The starting design is a three-helix minibinder against a TetR family transcriptional regulator from Marinobacterium. All structures and effects described here come from computer prediction, and real binding may differ.

Target: MYQQAFAGFVQRMATATSAALDVSESPDVALVNFFHAIMDIYFDEDSAVGCFVFCTTVAETGNHPEFQNALHAVIEKLDAALSEYFQNAQHANLIRAESDVQALATLTQGLLQHIAIRARAGDSKEELLKRVKSGLSAILDHHCSNSLGNCE

Starting design: SSLGNKLFVLVLAMNALDIIAEMMEEGGDDSDLAKRVLKAITDALDDMDDDDDDDDSFEEILKELADIFSN

Folding the sequences together gives this model.
Amino acid sequence: MYQQAFAGFVQRMATATSAALDVSESPDVALVNFFHAIMDIYFDEDSAVGCFVFCTTVAETGNHPEFQNALHAVIEKLDAALSEYFQNAQHANLIRAESDVQALATLTQGLLQHIAIRARAGDSKEELLKRVKSGLSAILDHHCSNSLGNCE
Amino acid sequence: SSLGNKLFVLVLAMNALDIIAEMMEEGGDDSDLAKRVLKAITDALDDMDDDDDDDDSFEEILKELADIFSN
């Protein structure tokens, strides 16, 4: 059962088209598109076992220190990649220069994990998309610049 | 974009850790497979640290994982 579910998940990821996360669009649009692409993988109609592949931040670490190390590394790299996005958005004047990009990355990763937990708990894709939009709106509130071409 | 691809790989790795932990608790052939996948994930994470602009990193990791399950 686990081998089949994991193989199906890897196959879907291998065929998935990644969303661009660049500064050609406002942060709220870019991040919504990124979350939507992730959720398309979570809710693929051919995946009756999709809930088995949802990851939570509470991976088992007590008996297997290598899992703790791998989880720590993934979380650090996710924070770094999200921080890089927000830093690029700052340099493009889409996010205010005084905003703490590491804090924005942490909150955004927290939203990613929250959505994964709720998907495993059986929330519908439509319910989760509403939470993504409202959560990103709250995260980005007062951080988007009022410059031309920004999150106006 | 390479940043979006990097984030997809990291989300893949994070989702895989939960399944791998469960496979290791089951034991047997599932445990051996889980160890190989964990090593592949760990190696891929180390490669990401060494190369900031490798556009092929995402596809290479997905190919390695697919090869583990290919039949």

Binder helix 1 makes most of the interface. Its L3, L7, F8, L10, V11 and M14 lie along a largely hydrophobic surface that includes target M13, F34, I38, L78 and Y85. Farther along, binder I20, A21 and M24 meet target F67. Helix 2 runs beside target E66 to K77, where binder D49 forms a salt bridge, and helix 3 covers the target's N-terminal helix.

Every mutation is in the binder. Each variant is built on the running best and compared with it, and only improvements carry forward.

## Variant 1

N15->E replaces a helix 1 asparagine that rests against target F9. The mutation is predicted to boost binding and joins the running best. Glutamate keeps F9, reaches target F52 and Y42, and hydrogen bonds to the latter. Its extra length probably helps it reach these rings.

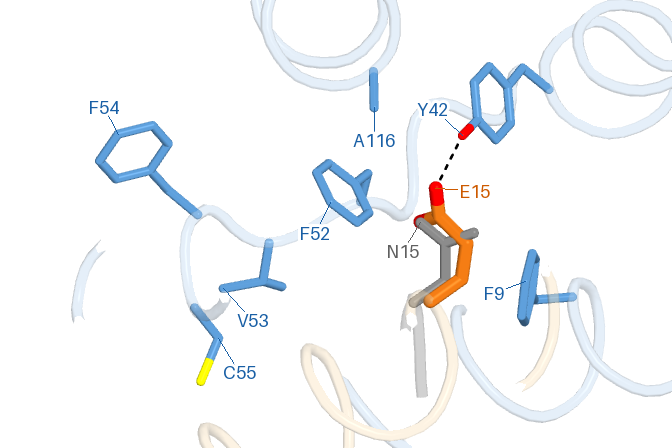
N15->E near target F9, Y42 and F52, with the old side chain gray, the new one orange and target residues blue. These views use one predicted model apiece and draw its polar contacts as dashes; only those that persist from model to model count as bonds in the text.

## Variant 2

L7->F comes with E26->P. The leucine sits among target L21, F34, A81 and L82, while the glutamate touches target Y2. Together they are predicted to diminish binding, and the model cannot place the binder reliably. A ring may crowd the leucine's site, or proline may disturb helix 1.

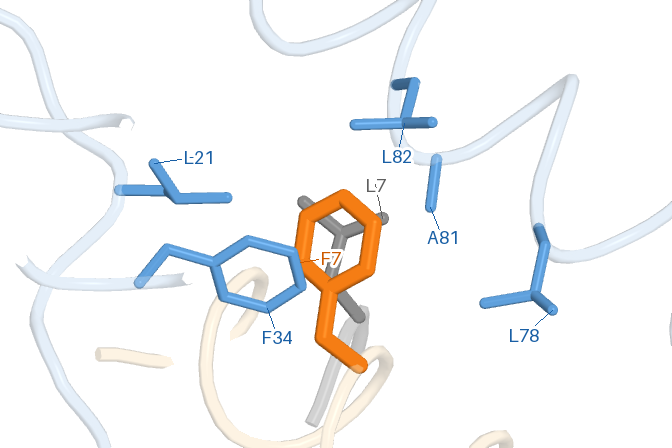
L7->F with target L21, F34, A81 and L82.

## Variant 3

D18->Y puts a ring in place of a helix 1 aspartate lying against target V53. Predicted binding is essentially unchanged, so aspartate stays. Tyrosine meets target V58 and L71, while binder L17 loses target F67, and the gains and losses may cancel.

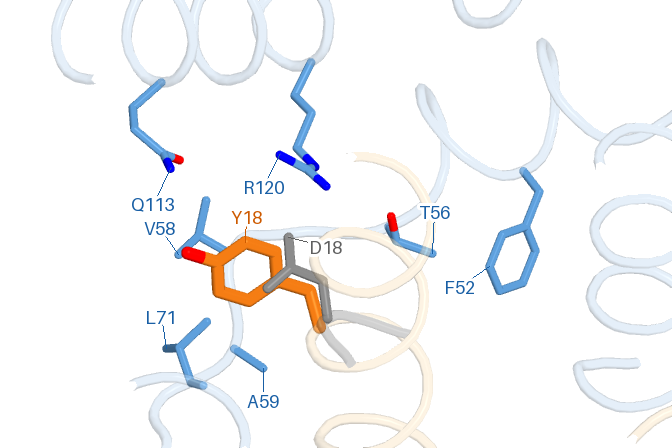
D18->Y with target T56, V58, L71 and R120.

## Variant 4

L7->F, at the site between target L21, F34, A81 and L82, is now paired with L65->Q, where a helix 3 leucine covers target V10. This variant is predicted to diminish binding sharply. No dependable complex emerges. Crowding at position 7 and a polar amide on a greasy contact are both plausible causes.

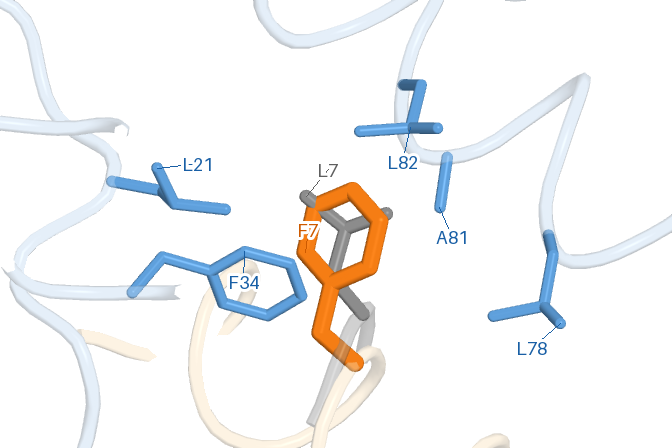
L7->F among target L21, F34, L78 and L82.

## Variant 5

Here L7->F accompanies L38->Q, which changes a helix 2 leucine touching target E66 and F67. The pair is predicted to diminish binding, again leaving the binder's placement uncertain. Phenylalanine at position 7 is common to these setbacks and so is suspect, although it is never tested alone.

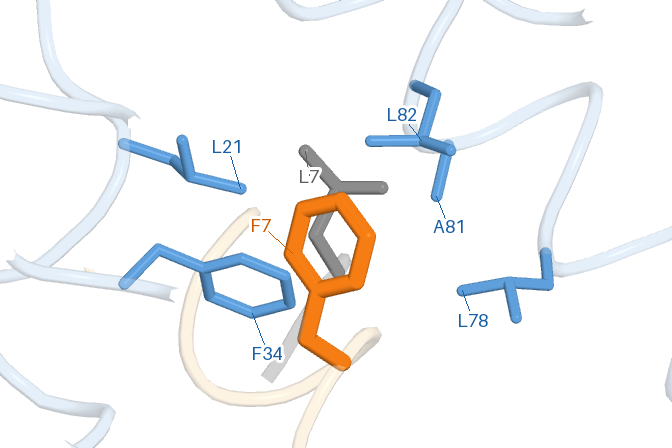
L7->F beside target F34, L78, A81 and L82.

## Variant 6

I19->L reshapes a helix 1 side chain that contacts target F6 and F9. It leaves predicted binding about level and is not kept. Leucine retains F6 and exchanges F9 for target Y2 and F52, suggesting that either isomer suits this aromatic patch.

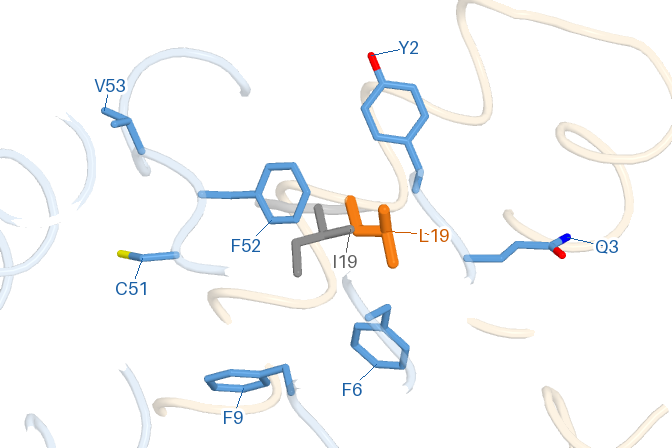
I19->L with target Y2, F6, F9 and F52.

## Variant 7

F69->L removes a helix 3 ring lying over target Q3, F6 and A7. The model expects little difference in binding, and phenylalanine remains. Leucine still touches F6 and adds target V10, so a ring seems unnecessary here.

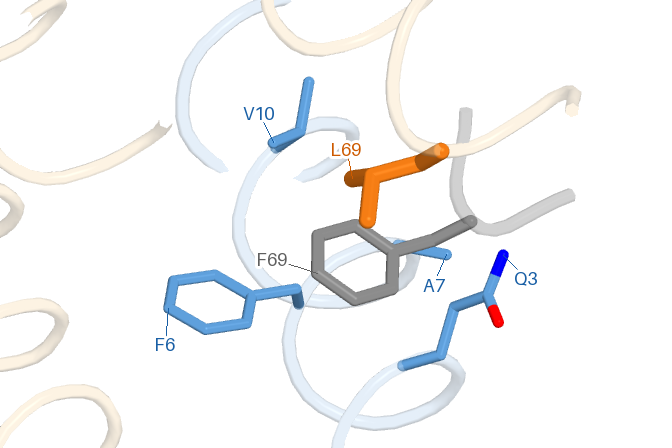
F69->L with target Q3, F6, A7 and V10.

## Variant 8

L3->W and A16->E both enlarge helix 1 residues. The leucine lies against target A81, E84 and Y85, and the alanine against target F6. A steep drop in binding is predicted, with no trustworthy arrangement of the chains. Tryptophan may be too bulky, or glutamate may force a charge against F6.

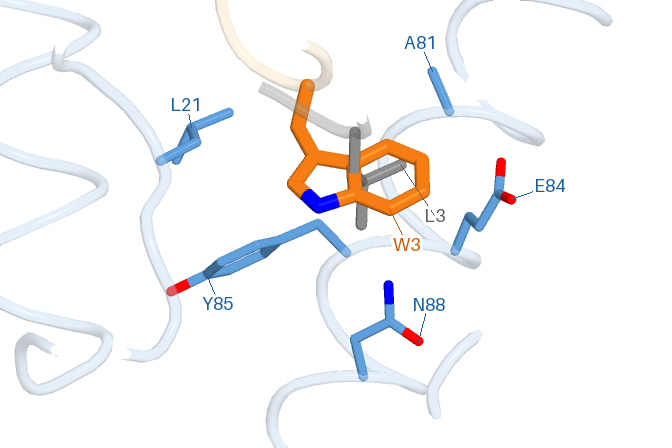
L3->W with target A81, E84, Y85 and N88.

## Variant 9

V11->F enlarges a mid-helix valine that touches target I38. This mutation is predicted to boost binding greatly, and it enters the running best. The ring keeps I38 and reaches target M13, F34 and L112, apparently filling a hydrophobic pocket that valine leaves partly empty.

The binder also shifts. Its L7 leaves target A81 and L82 for T17, its F8 gains target V10 and A14, and its N5 loses a hydrogen bond to target S18.

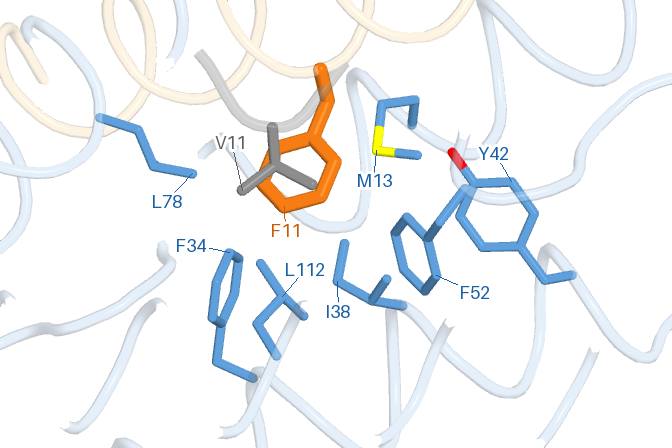
V11->F with target M13, F34, I38 and L112.

## Variant 10

E25->M replaces a glutamate close to the like-charged target E60, and K35->R replaces a lysine that grazes target E66. The combination is predicted to diminish binding severely. Methionine only brushes E60, and arginine forms a salt bridge with E66, changes that look harmless or helpful. Binder L7 and M14 do lose target L21 and F54 respectively, but the contacts hardly explain so large a decline.

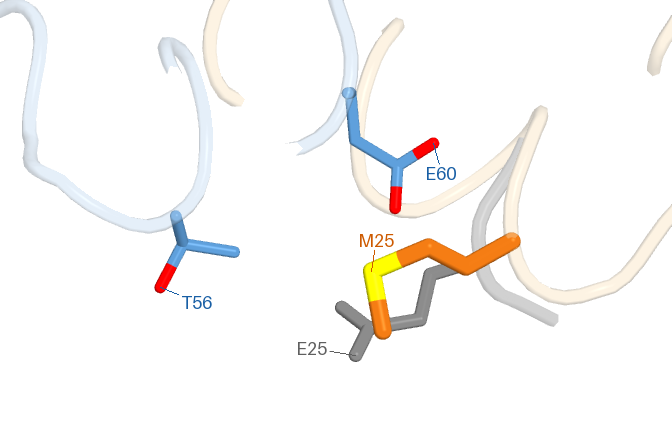
E25->M near target T56 and E60.

## Variant 11

I41->M alters a helix 2 isoleucine with only a marginal contact to target V74. Predicted binding falls a long way. Methionine finds no lasting partner on the target, and the binder slides toward its earlier position, with L7 back on target A81 and L82 and the salt bridge from binder K6 to target E84 broken. Isoleucine may brace the binder's own helices in the favored arrangement.

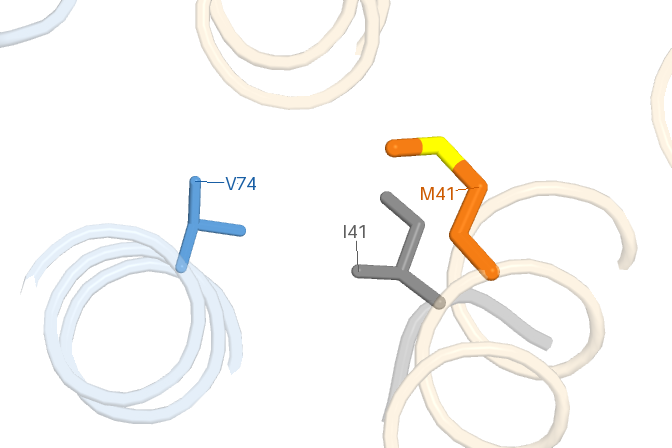
I41->M near target V74.

## Variant 12

F8->W and L10->Q change different sides of helix 1. The phenylalanine contacts target V10, M13 and A14, and the leucine contacts target V74, K77 and L78. They are predicted to diminish binding greatly, and the model settles on no reliable complex. Excess bulk at position 8 or buried polarity at position 10 could be responsible.

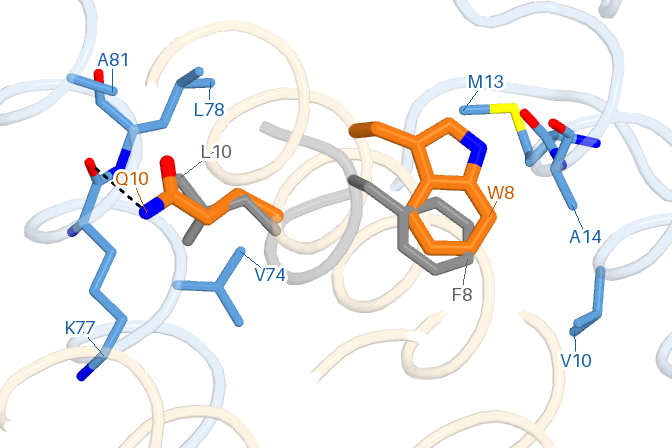
F8->W and L10->Q with target V10, M13, A14, V74, K77 and L78.

## Variant 13

L45->E introduces a charge where a helix 2 leucine covers target A73, V74 and K77. On its own, it is predicted to diminish binding sharply. Glutamate keeps only K77, and binder L38 comes away from target E66 and F67. New hydrogen bonds from binder L17 and D18 to target T57 and T56 do not compensate, which suggests that helix 2 needs this hydrophobic anchor.

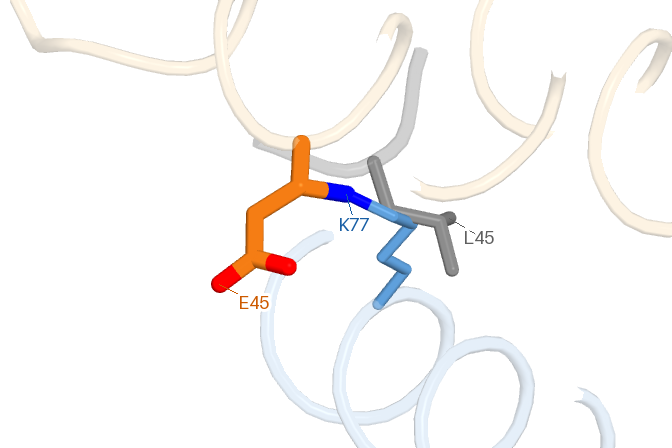
L45->E beside target K77, with the old binder laid onto the new pose.

## Variant 14

L10->V shortens the leucine on target V74, K77 and L78. With it, E15->Y replaces a glutamate that now touches target F9 and V49 and hydrogen bonds to the backbone of target G50. Predicted binding holds roughly steady, and neither is adopted. Valine loses V74, while tyrosine trades the hydrogen bond for contact with target F6. Both may be tolerated, or their effects may offset.

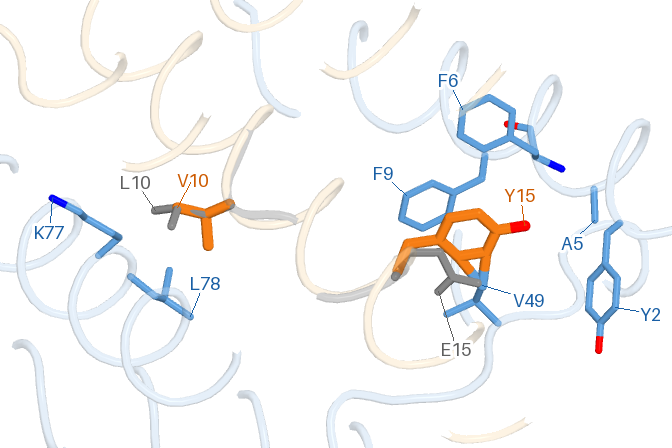
E15->Y and L10->V with target F6, F9, V49, K77 and L78.

## Variant 15

F11->Y adds a hydroxyl to the ring among target M13, F34, I38 and L112. L17->V trims a leucine touching target F67, A70, L71 and V74. A large loss of binding is predicted. Tyrosine exchanges M13 for target L78, valine loses F67 and V74, and binder L7 shifts back to target A81 and L82. Burying a hydroxyl and shrinking a well-placed leucine could each be costly.

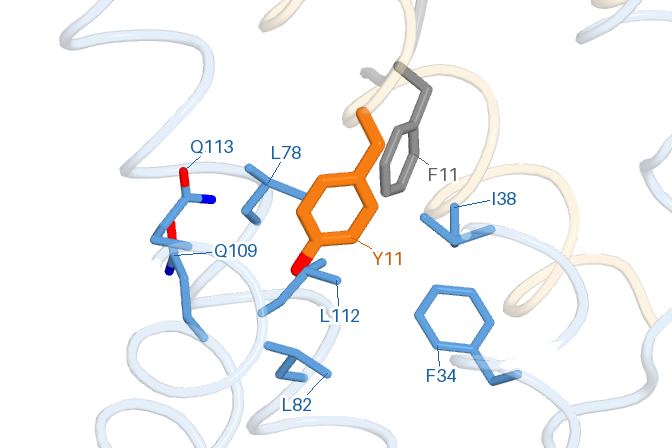
F11->Y with target F34, I38, L78 and L112.

## Variant 16

F69->Y modifies the helix 3 ring, which now lies on target Y2, Q3 and F6. It has no clear effect on predicted binding and is set aside. Tyrosine keeps Y2 and F6. As with leucine earlier, covering F6 seems to be enough.

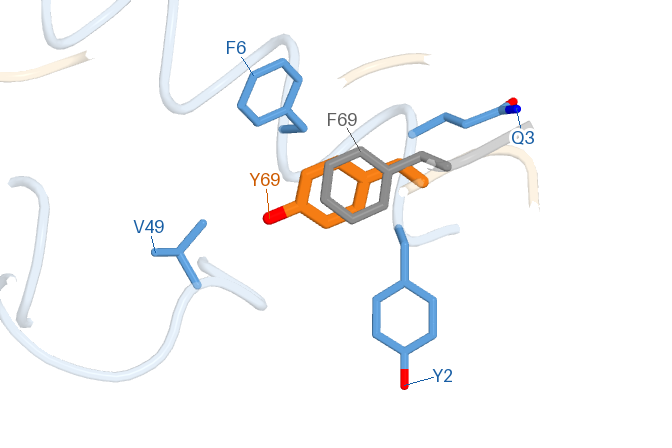
F69->Y with target Y2, Q3 and F6.

## Variant 17

I19->F enlarges an isoleucine that has no persistent target contact in the running best. The mutation is predicted to diminish binding. The ring reaches target Y2, Q3 and F6, but binder L7 loses target T17, and binder F8 loses target V10 and A14. The extra bulk may lever helix 1 out of its preferred seat.

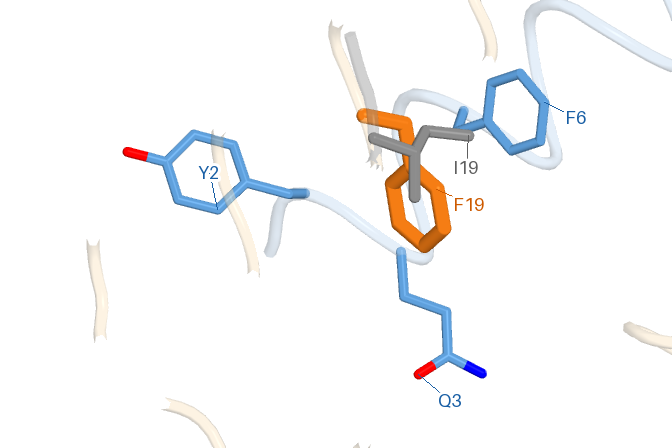
I19->F with target Y2, Q3 and F6.

## Variant 18

M24->Y changes a methionine against target H64 and F67, while F58->A removes a ring with no regular target contact. The pair is predicted to boost binding, and both join the running best. Tyrosine keeps H64 and F67 and adds target E60, whereas alanine stays clear of the target. A broad ring with a polar tip plausibly suits this mixed patch, but an indirect contribution from F58->A is also possible.

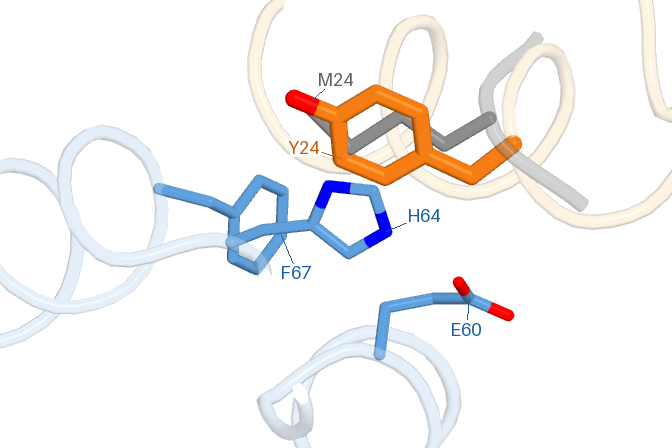
M24->Y with target E60, H64 and F67.

## Variant 19

Y24->M reverses the mutation at target E60, H64 and F67, and E25->R changes a glutamate that now lacks a stable target partner. These are predicted to diminish binding. Methionine gives up E60, and arginine only skims it despite their opposite charges. This fits a useful role for tyrosine, without excluding harm from arginine.

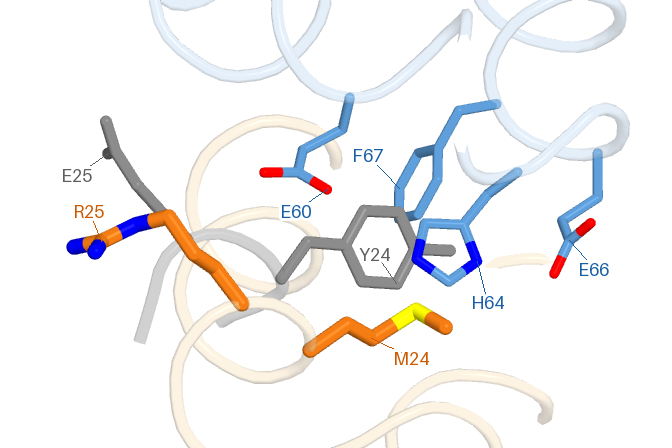
Y24->M and E25->R with target E60, H64, E66 and F67.

## The overall best

Variant 18 is the best design, carrying V11->F, N15->E, M24->Y and F58->A. It is predicted to bind far better than the start, and the model is confident in its interface.

Final design: SSLGNKLFVLFLAMEALDIIAEMYEEGGDDSDLAKRVLKAITDALDDMDDDDDDDDSAEEILKELADIFSN

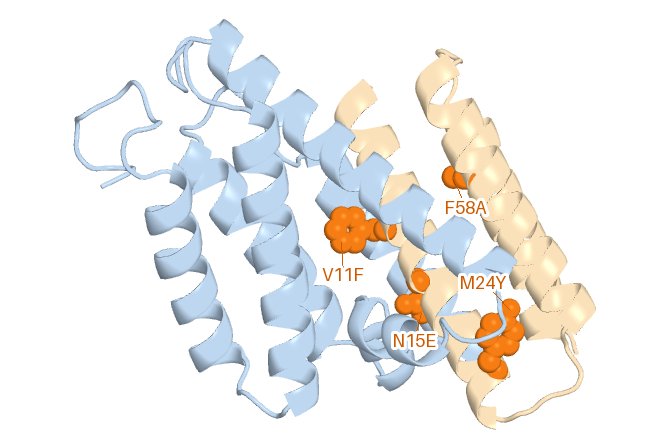
The final complex, with the target pale blue, the binder pale orange and side chains that differ from the start shown as orange spheres.

## What this target wants

The predictions favor a hydrophobic helix 1 anchored by phenylalanine at binder position 11, in the pocket of target M13, F34, I38 and L112. Binder L3, L7, F8, L10, M14 and L17 extend that surface. Glutamate is preferred to asparagine at position 15, beside target F9, and tyrosine looks suited to position 24, against target E60, H64 and F67.

On helix 2, the predictions favor leucine at 45, over target A73 and V74, and isoleucine at 41, despite its scant target contact. Binder K6, D18 and D49 form modelled salt bridges with target E84, R120 and K77 respectively, though their value is not established. Position 69 accepts phenylalanine, leucine or tyrosine over target F6.

The clearest changes to avoid are a negative charge at binder position 45, methionine at 41 and a bulky ring at 19. Larger rings at 3, 7 and 8, polar substitutions at 10, 11, 16, 38 and 65, valine at 17 and replacements for E25 also deserve caution, although that evidence comes only from paired mutations. Added contacts can accompany weaker predicted binding when helix 1 moves from the seat it takes around binder F11.